# Fitting a nanobody to orotate phosphoribosyltransferase

A glutamate on one helix of orotate phosphoribosyltransferase meets three aromatic side chains of our starting nanobody, while the nanobody's CDR3 reaches across to a nearby cluster of loops.

Target: MREDIERLLEIAIEKGALKYGDFTLSSGKHSSYYFDGRLLSLDPEGAFLIGKALYPLVNSSGAEAIGGPTLAADPVVTAVSITSQMSGSGIPAFIVRKEAKEHGMTNLIEGPVKPGSKVSIVDDTCTTGGSLLHAIRAAESIGCEVVQVLAILDRREGGQEVLAEQGYNFTALMAANSEGVIEVVQD

Starting nanobody: QVQLQESGGGLVQAGGSLRLSCAASGSNFSIVYMGWYRQAPGKEREFVATILSDRSTTYADSVKGRFTISRDNAKNTVYLQMNSLKPEDTAVYYCAVIAIDLNGPDDDYLYWGQGTQVTVSS

Predicted complex (target, then binder):
């Protein structure tokens, strides 16, 4: 697992998904790094390693499906679903829309998740926890039990704390340290 | 961008009540999390209460049964009804809002109010 995440971090740099420097974000805040998780999750090796790294965590959680907020989570949940099929367990994926086609939270879910099932919720990046929380609430609105919350990168900008106060366990593969350097979370 | 307007603080005797409000304004955002934090002099900012878009609520143990959080989704406004106030509730209270950008891919932002002073005299 750690070797796969280390390789994932290497290809994030190689593929330009992770860049260090002096950046002004759309919020106006300065950052010592820039991360575009889709350059990783839509890369053939990146998608493979994401599935390989996340699937053991999802399988051990007892989750019966994996979902996340569209668009960034779509390739992530797909990578895990494919890996689960290759491993013989078959974990279906779903995606959560930003806005309902109709009124109500129950219209946000796309994909073959069964109402009332145990689910993992994942995104490529956790910043404030808002996108993850949105997907969590959508799953719970159809009676699912959210047993796990995951991200590829935790920016450590408060999202873990927000998720914990709401009663969710959050795990990331990588995180920003206090100096703004992205490192593998050893767990 | 979301802007927050807080109101309702002040000075009150122990056992009294106050109601805080925080109105969020902006366009092209979905507000998924609204809440209140507080910071007493010399202490770290601490969680008080939150309410989600489905009106699910969470409270700090120290305020359960005394404080009630509510929201008006049409006005994007959160309220904190504070009853049975104690001197230890004295703090600056901050509104916190998490919004998702409806036009951008997967951007979410945390906004803080400027704070409102609540002082509970014994």
């Amino acid at each position: 697992m750690r070797e796969d995440i280390e390789r994932l971090l290497e290809i994030a740099i190689e593929k330009g998904a992770l860049k260090y420097g002096d950046f002004t974000l759309s919020s106006g805040k300065h950052s010592s790094y820039y991360f575009d998780g889709r350059l990783l999750s839509l890369d053939p090796e990146g998608a493979f390693l994401i599935g390989k790294a996340l699937y053991p965590l999802v399988n051990s959680s007892g989750a019966e499906a994996i979902g996340g907020p569209t668009l960034a989570a779509d390739p992530v949940v797909t990578a895990v679903s494919i890996t689960s099929q290759m491993s013989g367990s078959g974990i279906p994926a779903f995606i959560v829309r930003k806005e309902a086609k109709e009124h109500g939270m129950t219209n946000l879910i796309e994909g073959p998740v069964k109402p009332g099932s145990k689910v993992s919720i994942v995104d490529d990046t956790c910043t404030t926890g808002g996108s993850l929380l949105h997907a969590i609430r959508a799953a719970e609105s159809i009676g699912c039990e959210v047993v796990q919350v995951l991200a590829i990168l935790d920016r450590r900008e408060g999202g873990q704390e927000v998720l914990a106060e709401q009663g969710y366990n959050f795990t990331a593969l990588m995180a920003a340290n206090s100096e703004g350097v992205i490192e593998v979370v050893q767990d | 961008q979301v802007q927050l307007q807080e109101s309702g603080g002040g000075l009150v005797q122990a056992g009294g009540s106050l109601r805080l409000s925080c109105a969020a304004s902006g366009s092209n955002f979905s507000i998924v999390y609204m809440g209140w934090y507080r910071q007493a002099p010399g202490k770290e900012r601490e969680f008080v209460a939150t309410i989600l878009s489905d009106r699910s609520t969470t409270y700090a143990d120290s305020v359960k049964g005394r404080f009630t959080i509510s929201r008006d989704n049409a006005k994007n406004t959160v309220y904190l009804q504070m009853n049975s106030l104690k001197p230890e509730d004295t703090a600056v209270y901050y509104c916190a809002v998490i919004a998702i950008d409806l036009n951008g891919p997967d951007d979410d932002y945390l906004y803080w109010g400027q704070g409102t002073q609540v002082t509970v005299s014994s």

All structures and binding effects here are computed, not measured. Numbering is sequential along each chain, not an antibody scheme. Each mutant is built on the running best and compared with it, and replacements are always in the binder.

## 1. G104I and L110R

Q: In CDR3, G104's backbone hydrogen-bonds to target K98, and L110 rests on target T128. True or false: G104I with L110R strengthens predicted binding.

A: False; it weakens. Both contacts survive, so they don't explain the loss.

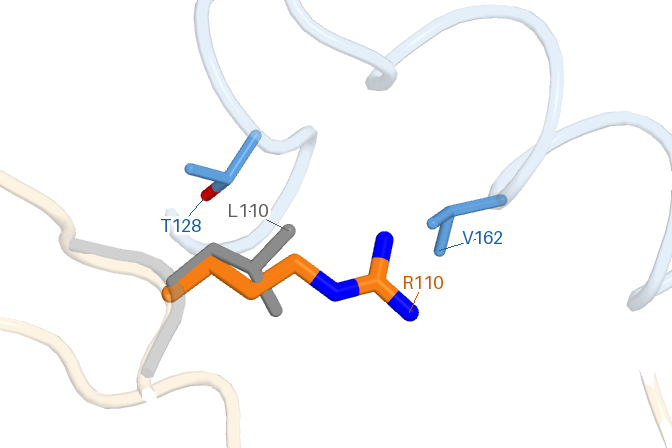
L110R beside target T128 and V162, with the old side chain gray, the new one orange and target residues blue. Only one of the repeated predictions is pictured each time, with dashes for its possible hydrogen bonds; some don't hold up in repeat predictions, and the text doesn't count them.

## 2. T58S and D108E

Q: T58 hydrogen-bonds to target Q166, and D108 to the target's T128–S131 stretch. Should we expect T58S with D108E to keep, gain or lose binding?

A: Likely to lose a great deal. No reliable complex emerges. Glutamate may be too long for that stretch, though T58S could contribute.

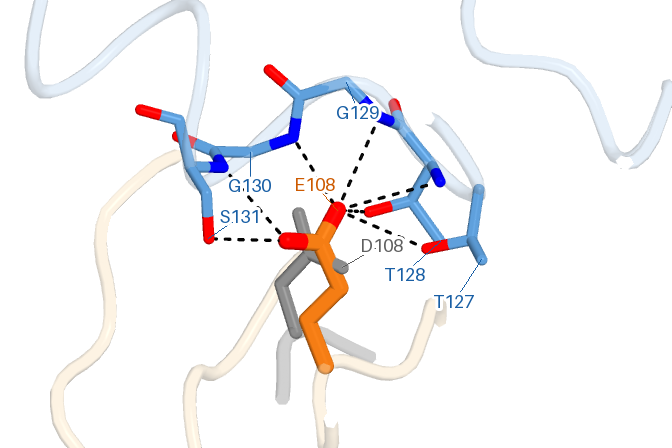
D108E beside target residues T127 through S131.

## 3. Y33L and T50D

Q: Y33 lies against target V162 and hydrogen-bonds to E165, while T50 bonds to target Q166. Tighter or looser predicted binding after Y33L and T50D?

A: Much looser. L33 only grazes the target, and binder Y37 also loses its bond to E165. D50 still bonds to target Q166 but sits near E165, where like charges probably repel.

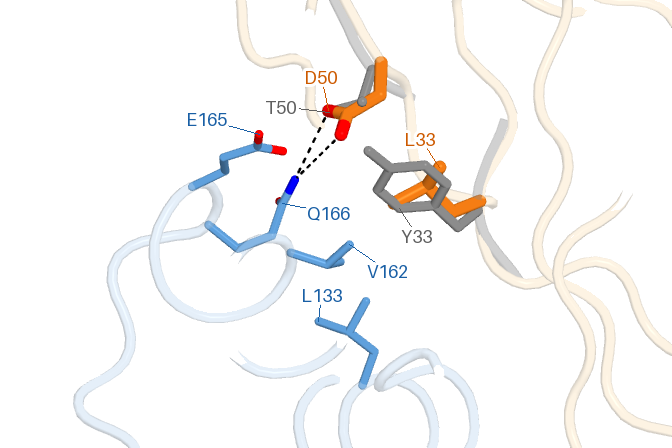
Y33L and T50D near target L133, V162, E165 and Q166.

## 4. Y33G and I100R

Q: Y33 meets target V162 and E165, and I100 nestles against target K98, G130 and H134. What is the predicted impact of Y33G with I100R?

A: Binding strength falls sharply, with no dependable pose. Removing the ring and putting a positive charge near target K98 are both plausible causes.

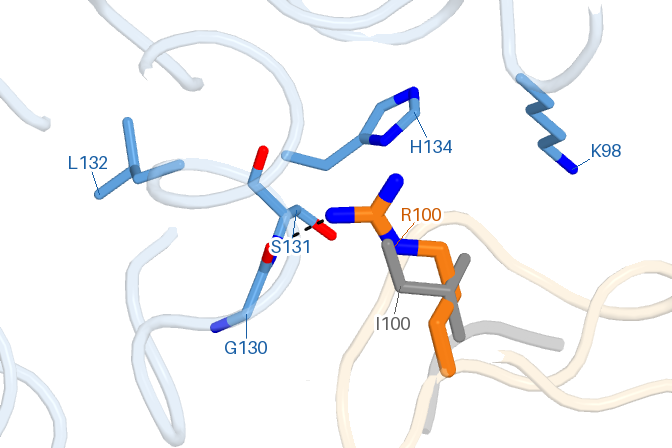
I100R near target K98, G130, S131 and H134.

## 5. Y33D and L110W

Q: Y33 bonds to target E165, and L110 touches target T128. Does Y33D with L110W sacrifice predicted binding strength?

A: Yes, heavily, and the binder's placement becomes uncertain. Aspartate may repel target E165, or tryptophan may crowd the interface.

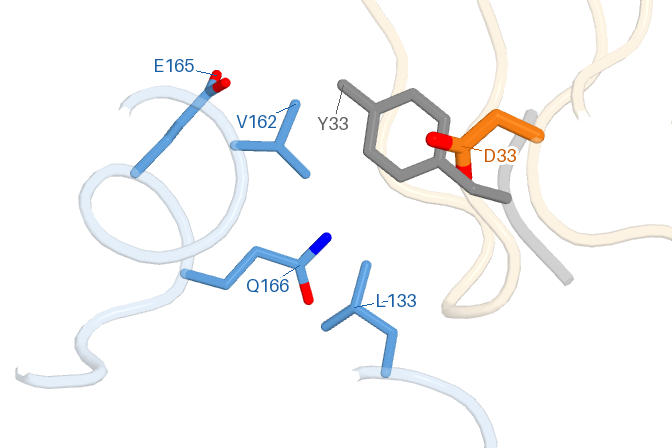
Y33D near target L133, V162, E165 and Q166.

## 6. D54E and D108S

Q: D54 forms a salt bridge with target R137, and D108 bonds to target T128, G130 and S131. How would D54E with D108S change modelled engagement?

A: It weakens greatly. E54 finds no stable partner, suggesting that reach matters as well as charge. S108 holds target T128 and G130 but not S131, and binder Y109 loses its bond to target S26.

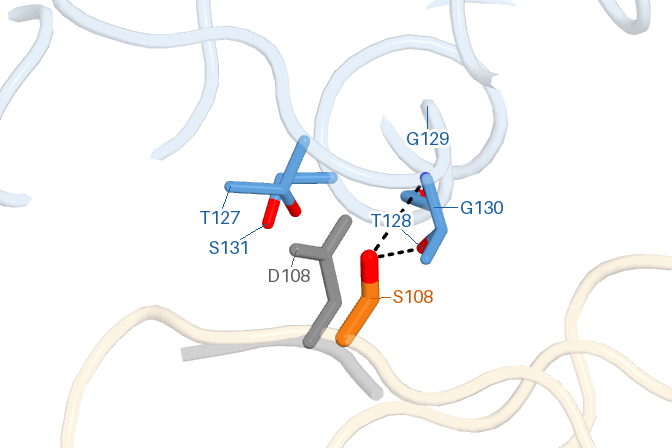
D108S beside target residues T127 through S131.

## 7. V32L and Y33L

Q: In CDR1, V32 touches target G130, and Y33 meets target V162 and E165. True or false: V32L with Y33L improves predicted binding.

A: False; it gets weaker. L32 adds contact with target L133 and H134, but L33 cannot hydrogen-bond to target E165, which probably outweighs the extra packing.

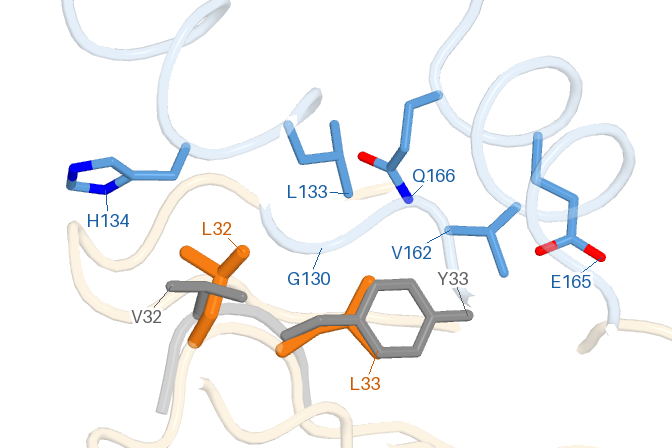
V32L and Y33L near target G130, L133, H134, V162 and E165.

## 8. D106S and L110R

Q: D106 bonds to the backbone of target L71 and A72, and L110 rests on target T128. Is D106S with L110R expected to keep, gain or lose binding?

A: Likely to keep it. S106 bonds through its backbone to target S131 instead, and R110 still touches T128. Since L110R is tolerated here, G104I becomes the likelier cause of the loss in mutant 1, perhaps because the loop needs glycine's flexibility. The running best stays unchanged.

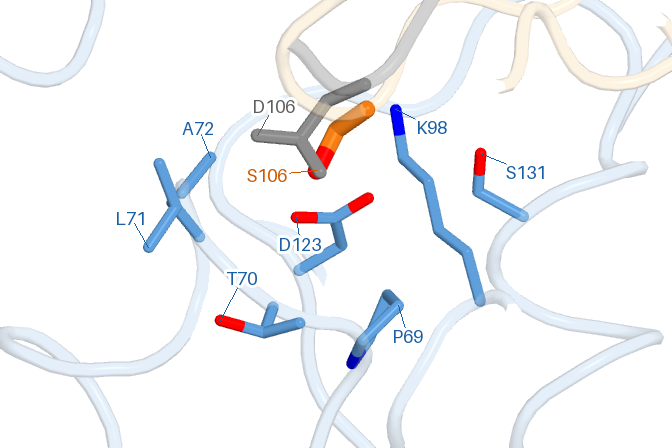
D106S near target L71, A72, D123 and S131.

## 9. S30L and D106N

Q: S30 has no lasting target contact, and D106 bonds to the backbone of target L71 and A72. Tighter or looser predicted binding after S30L and D106N?

A: Tighter, and both replacements enter the running best. L30 settles against target H134. N106 hydrogen-bonds to target D123 and the P69 backbone, and its own backbone bonds to target S131. A neutral amide plausibly suits D123 better than another acid, though either replacement could drive the gain.

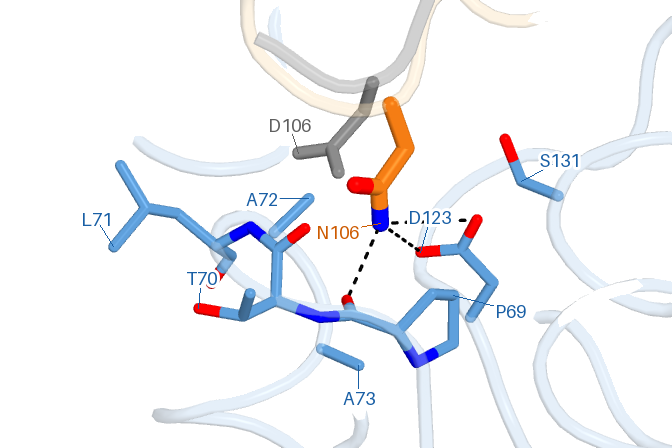
D106N among target P69, A72, D123 and S131.

## 10. L102F and L110F

Q: L102 lies against target K98 and E99, and L110 against target T128. What is the predicted impact of L102F with L110F?

A: Binding strength decreases. F110 additionally reaches target V162, but F102 only brushes target K98. The rigid ring may fit there less well than leucine.

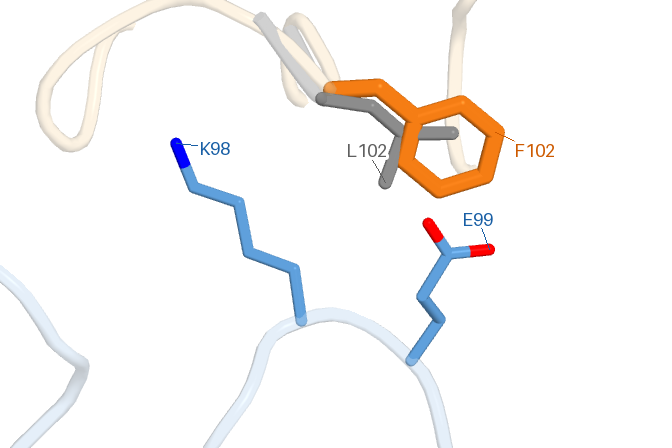
L102F beside target K98 and E99.

## 11. L30S and L52F

Q: L30 touches target H134, and L52 sits against target L133, R137 and Q166. Does L30S with L52F sacrifice predicted binding strength?

A: Yes, a great deal. S30 gives up target H134. F52 keeps the same neighbours, but binder V32, I100 and L102 each lose a contact, so its bulk may shift the binder.

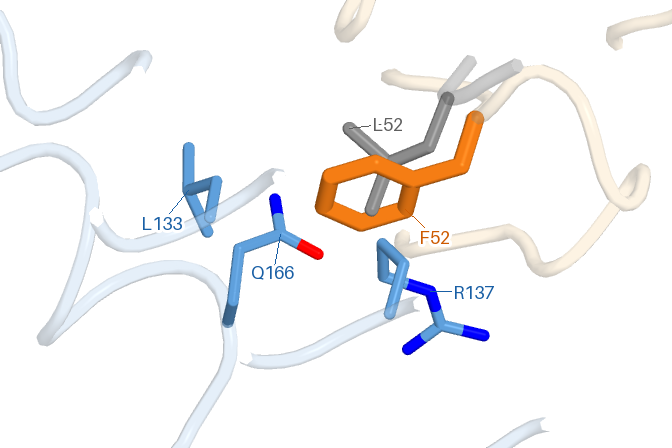
L52F against target L133, R137 and Q166.

## 12. I98R and P105S

Q: I98 contacts target T128 and V162, while P105 touches target R38 and bonds through its backbone to target K98. How would I98R with P105S change modelled engagement?

A: It weakens severely, leaving no trustworthy pose. Arginine may not suit isoleucine's niche, and losing proline may loosen CDR3.

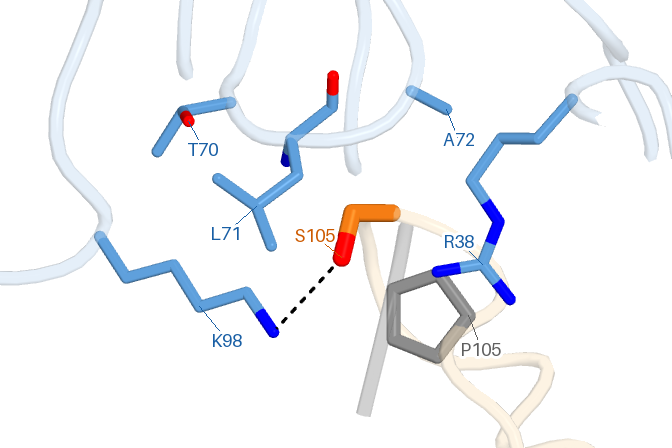
P105S near target R38, L71, A72 and K98.

## 13. N106A and Y109L

Q: N106 bonds to target P69, D123 and S131, while Y109 bonds to target S26 and rests on S27. True or false: N106A with Y109L strengthens predicted binding.

A: False; it weakens. A106 has no steady partner, and L109 merely skims target T128. Neither side chain can hydrogen-bond, which probably explains the loss.

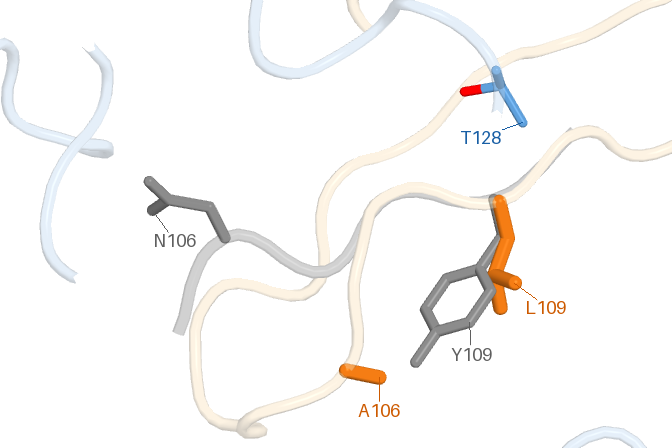
N106A and Y109L with target T128, the old binder overlaid on the new pose.

## 14. T58Q and N106H

Q: T58 now only grazes target E165 and Q166, and N106 bonds to target P69, D123 and S131. Should T58Q with N106H keep, gain or lose predicted binding?

A: Likely to lose it. Q58 remains marginal. H106 keeps target D123 but misses P69 and S131, so its ring may fit less snugly than the amide.

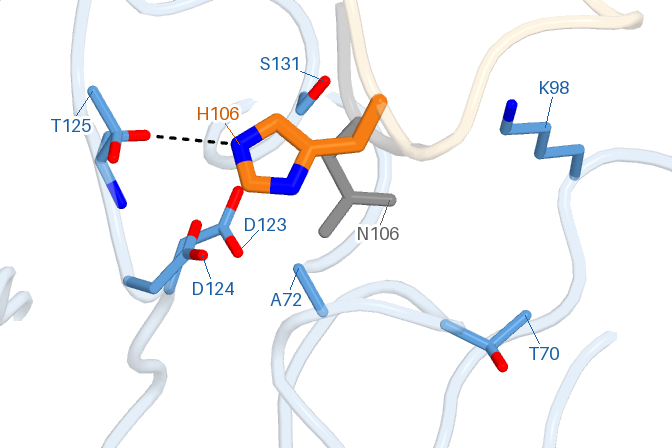
N106H near target A72, K98, D123 and S131.

## 15. S56V and T58K

Q: In CDR2, S56 brushes target R137, and T58 skims target E165 and Q166. Tighter or looser predicted binding after S56V and T58K?

A: Tighter, and both join the running best. V56 and binder D54 now press against target R137, while K58 lies against target Q166. Fuller packing is a likely reason. Lysine's charge may also suit nearby target E165, although no salt bridge appears.

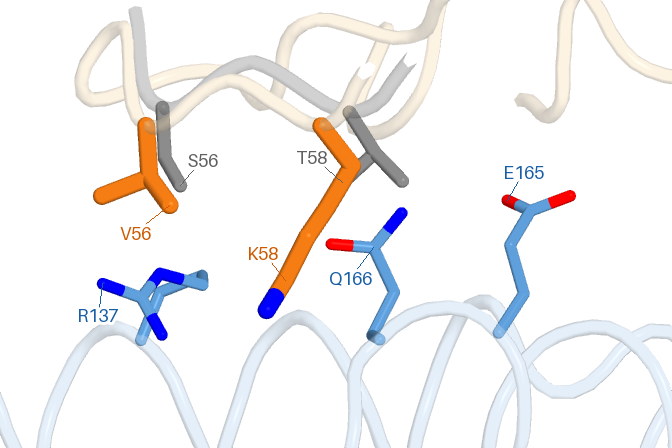
S56V and T58K beside target R137, E165 and Q166.

## 16. Y33F and D108Q

Q: Y33 touches target L133 and V162 and bonds to E165, while D108 bonds to target T128 and S131. What is the predicted impact of Y33F with D108Q?

A: Binding strength drops sharply. F33 still packs but lacks the hydroxyl for target E165. Q108 retains hydrogen bonds to target T128 and S131, yet is longer and uncharged. Either difference could matter.

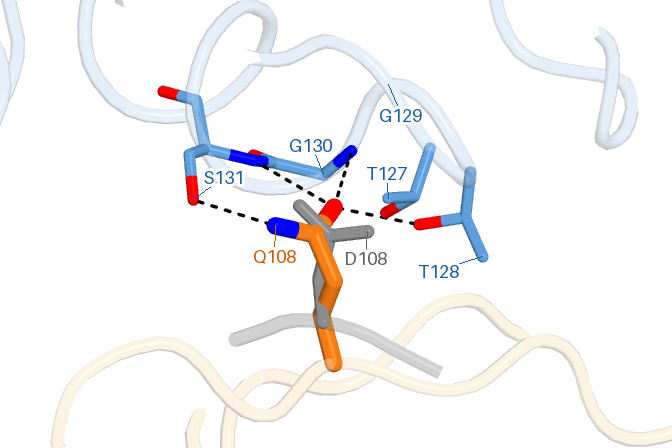
D108Q beside target residues T127 through S131.

## What this target wants

The best design overall is mutant 15, which carries S30L, S56V, T58K and D106N. It has a confidently modelled interface and is predicted to bind better than the starting nanobody.

Final nanobody: QVQLQESGGGLVQAGGSLRLSCAASGSNFLIVYMGWYRQAPGKEREFVATILSDRVTKYADSVKGRFTISRDNAKNTVYLQMNSLKPEDTAVYYCAVIAIDLNGPNDDYLYWGQGTQVTVSS

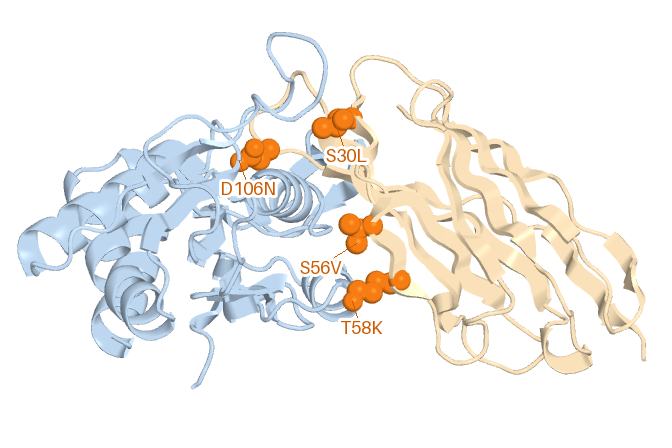
The final complex, with the target pale blue, the binder pale orange and side chains that differ from the start as orange spheres.

Replacements came in pairs, so preferences at single positions are inferences. The predictions favor tyrosines at binder positions 33 and 37 for target E165, and short acids at 54 and 108 for target R137 and the T128–S131 stretch. Every mutant replacing Y33, D54 or D108 fares worse.

They also favor a neutral amide at binder 106 beside target D123, and Y109 bonding to target S26. Aliphatic side chains at binder 30, 52, 56, 98, 100 and 102 supply packing, joined by K58 against target Q166.

The changes to avoid, by these predictions, are new acids near target E165, arginine at binder 98 or 100, phenylalanine at 52 or 102, and replacing the glycine and proline at 104 and 105.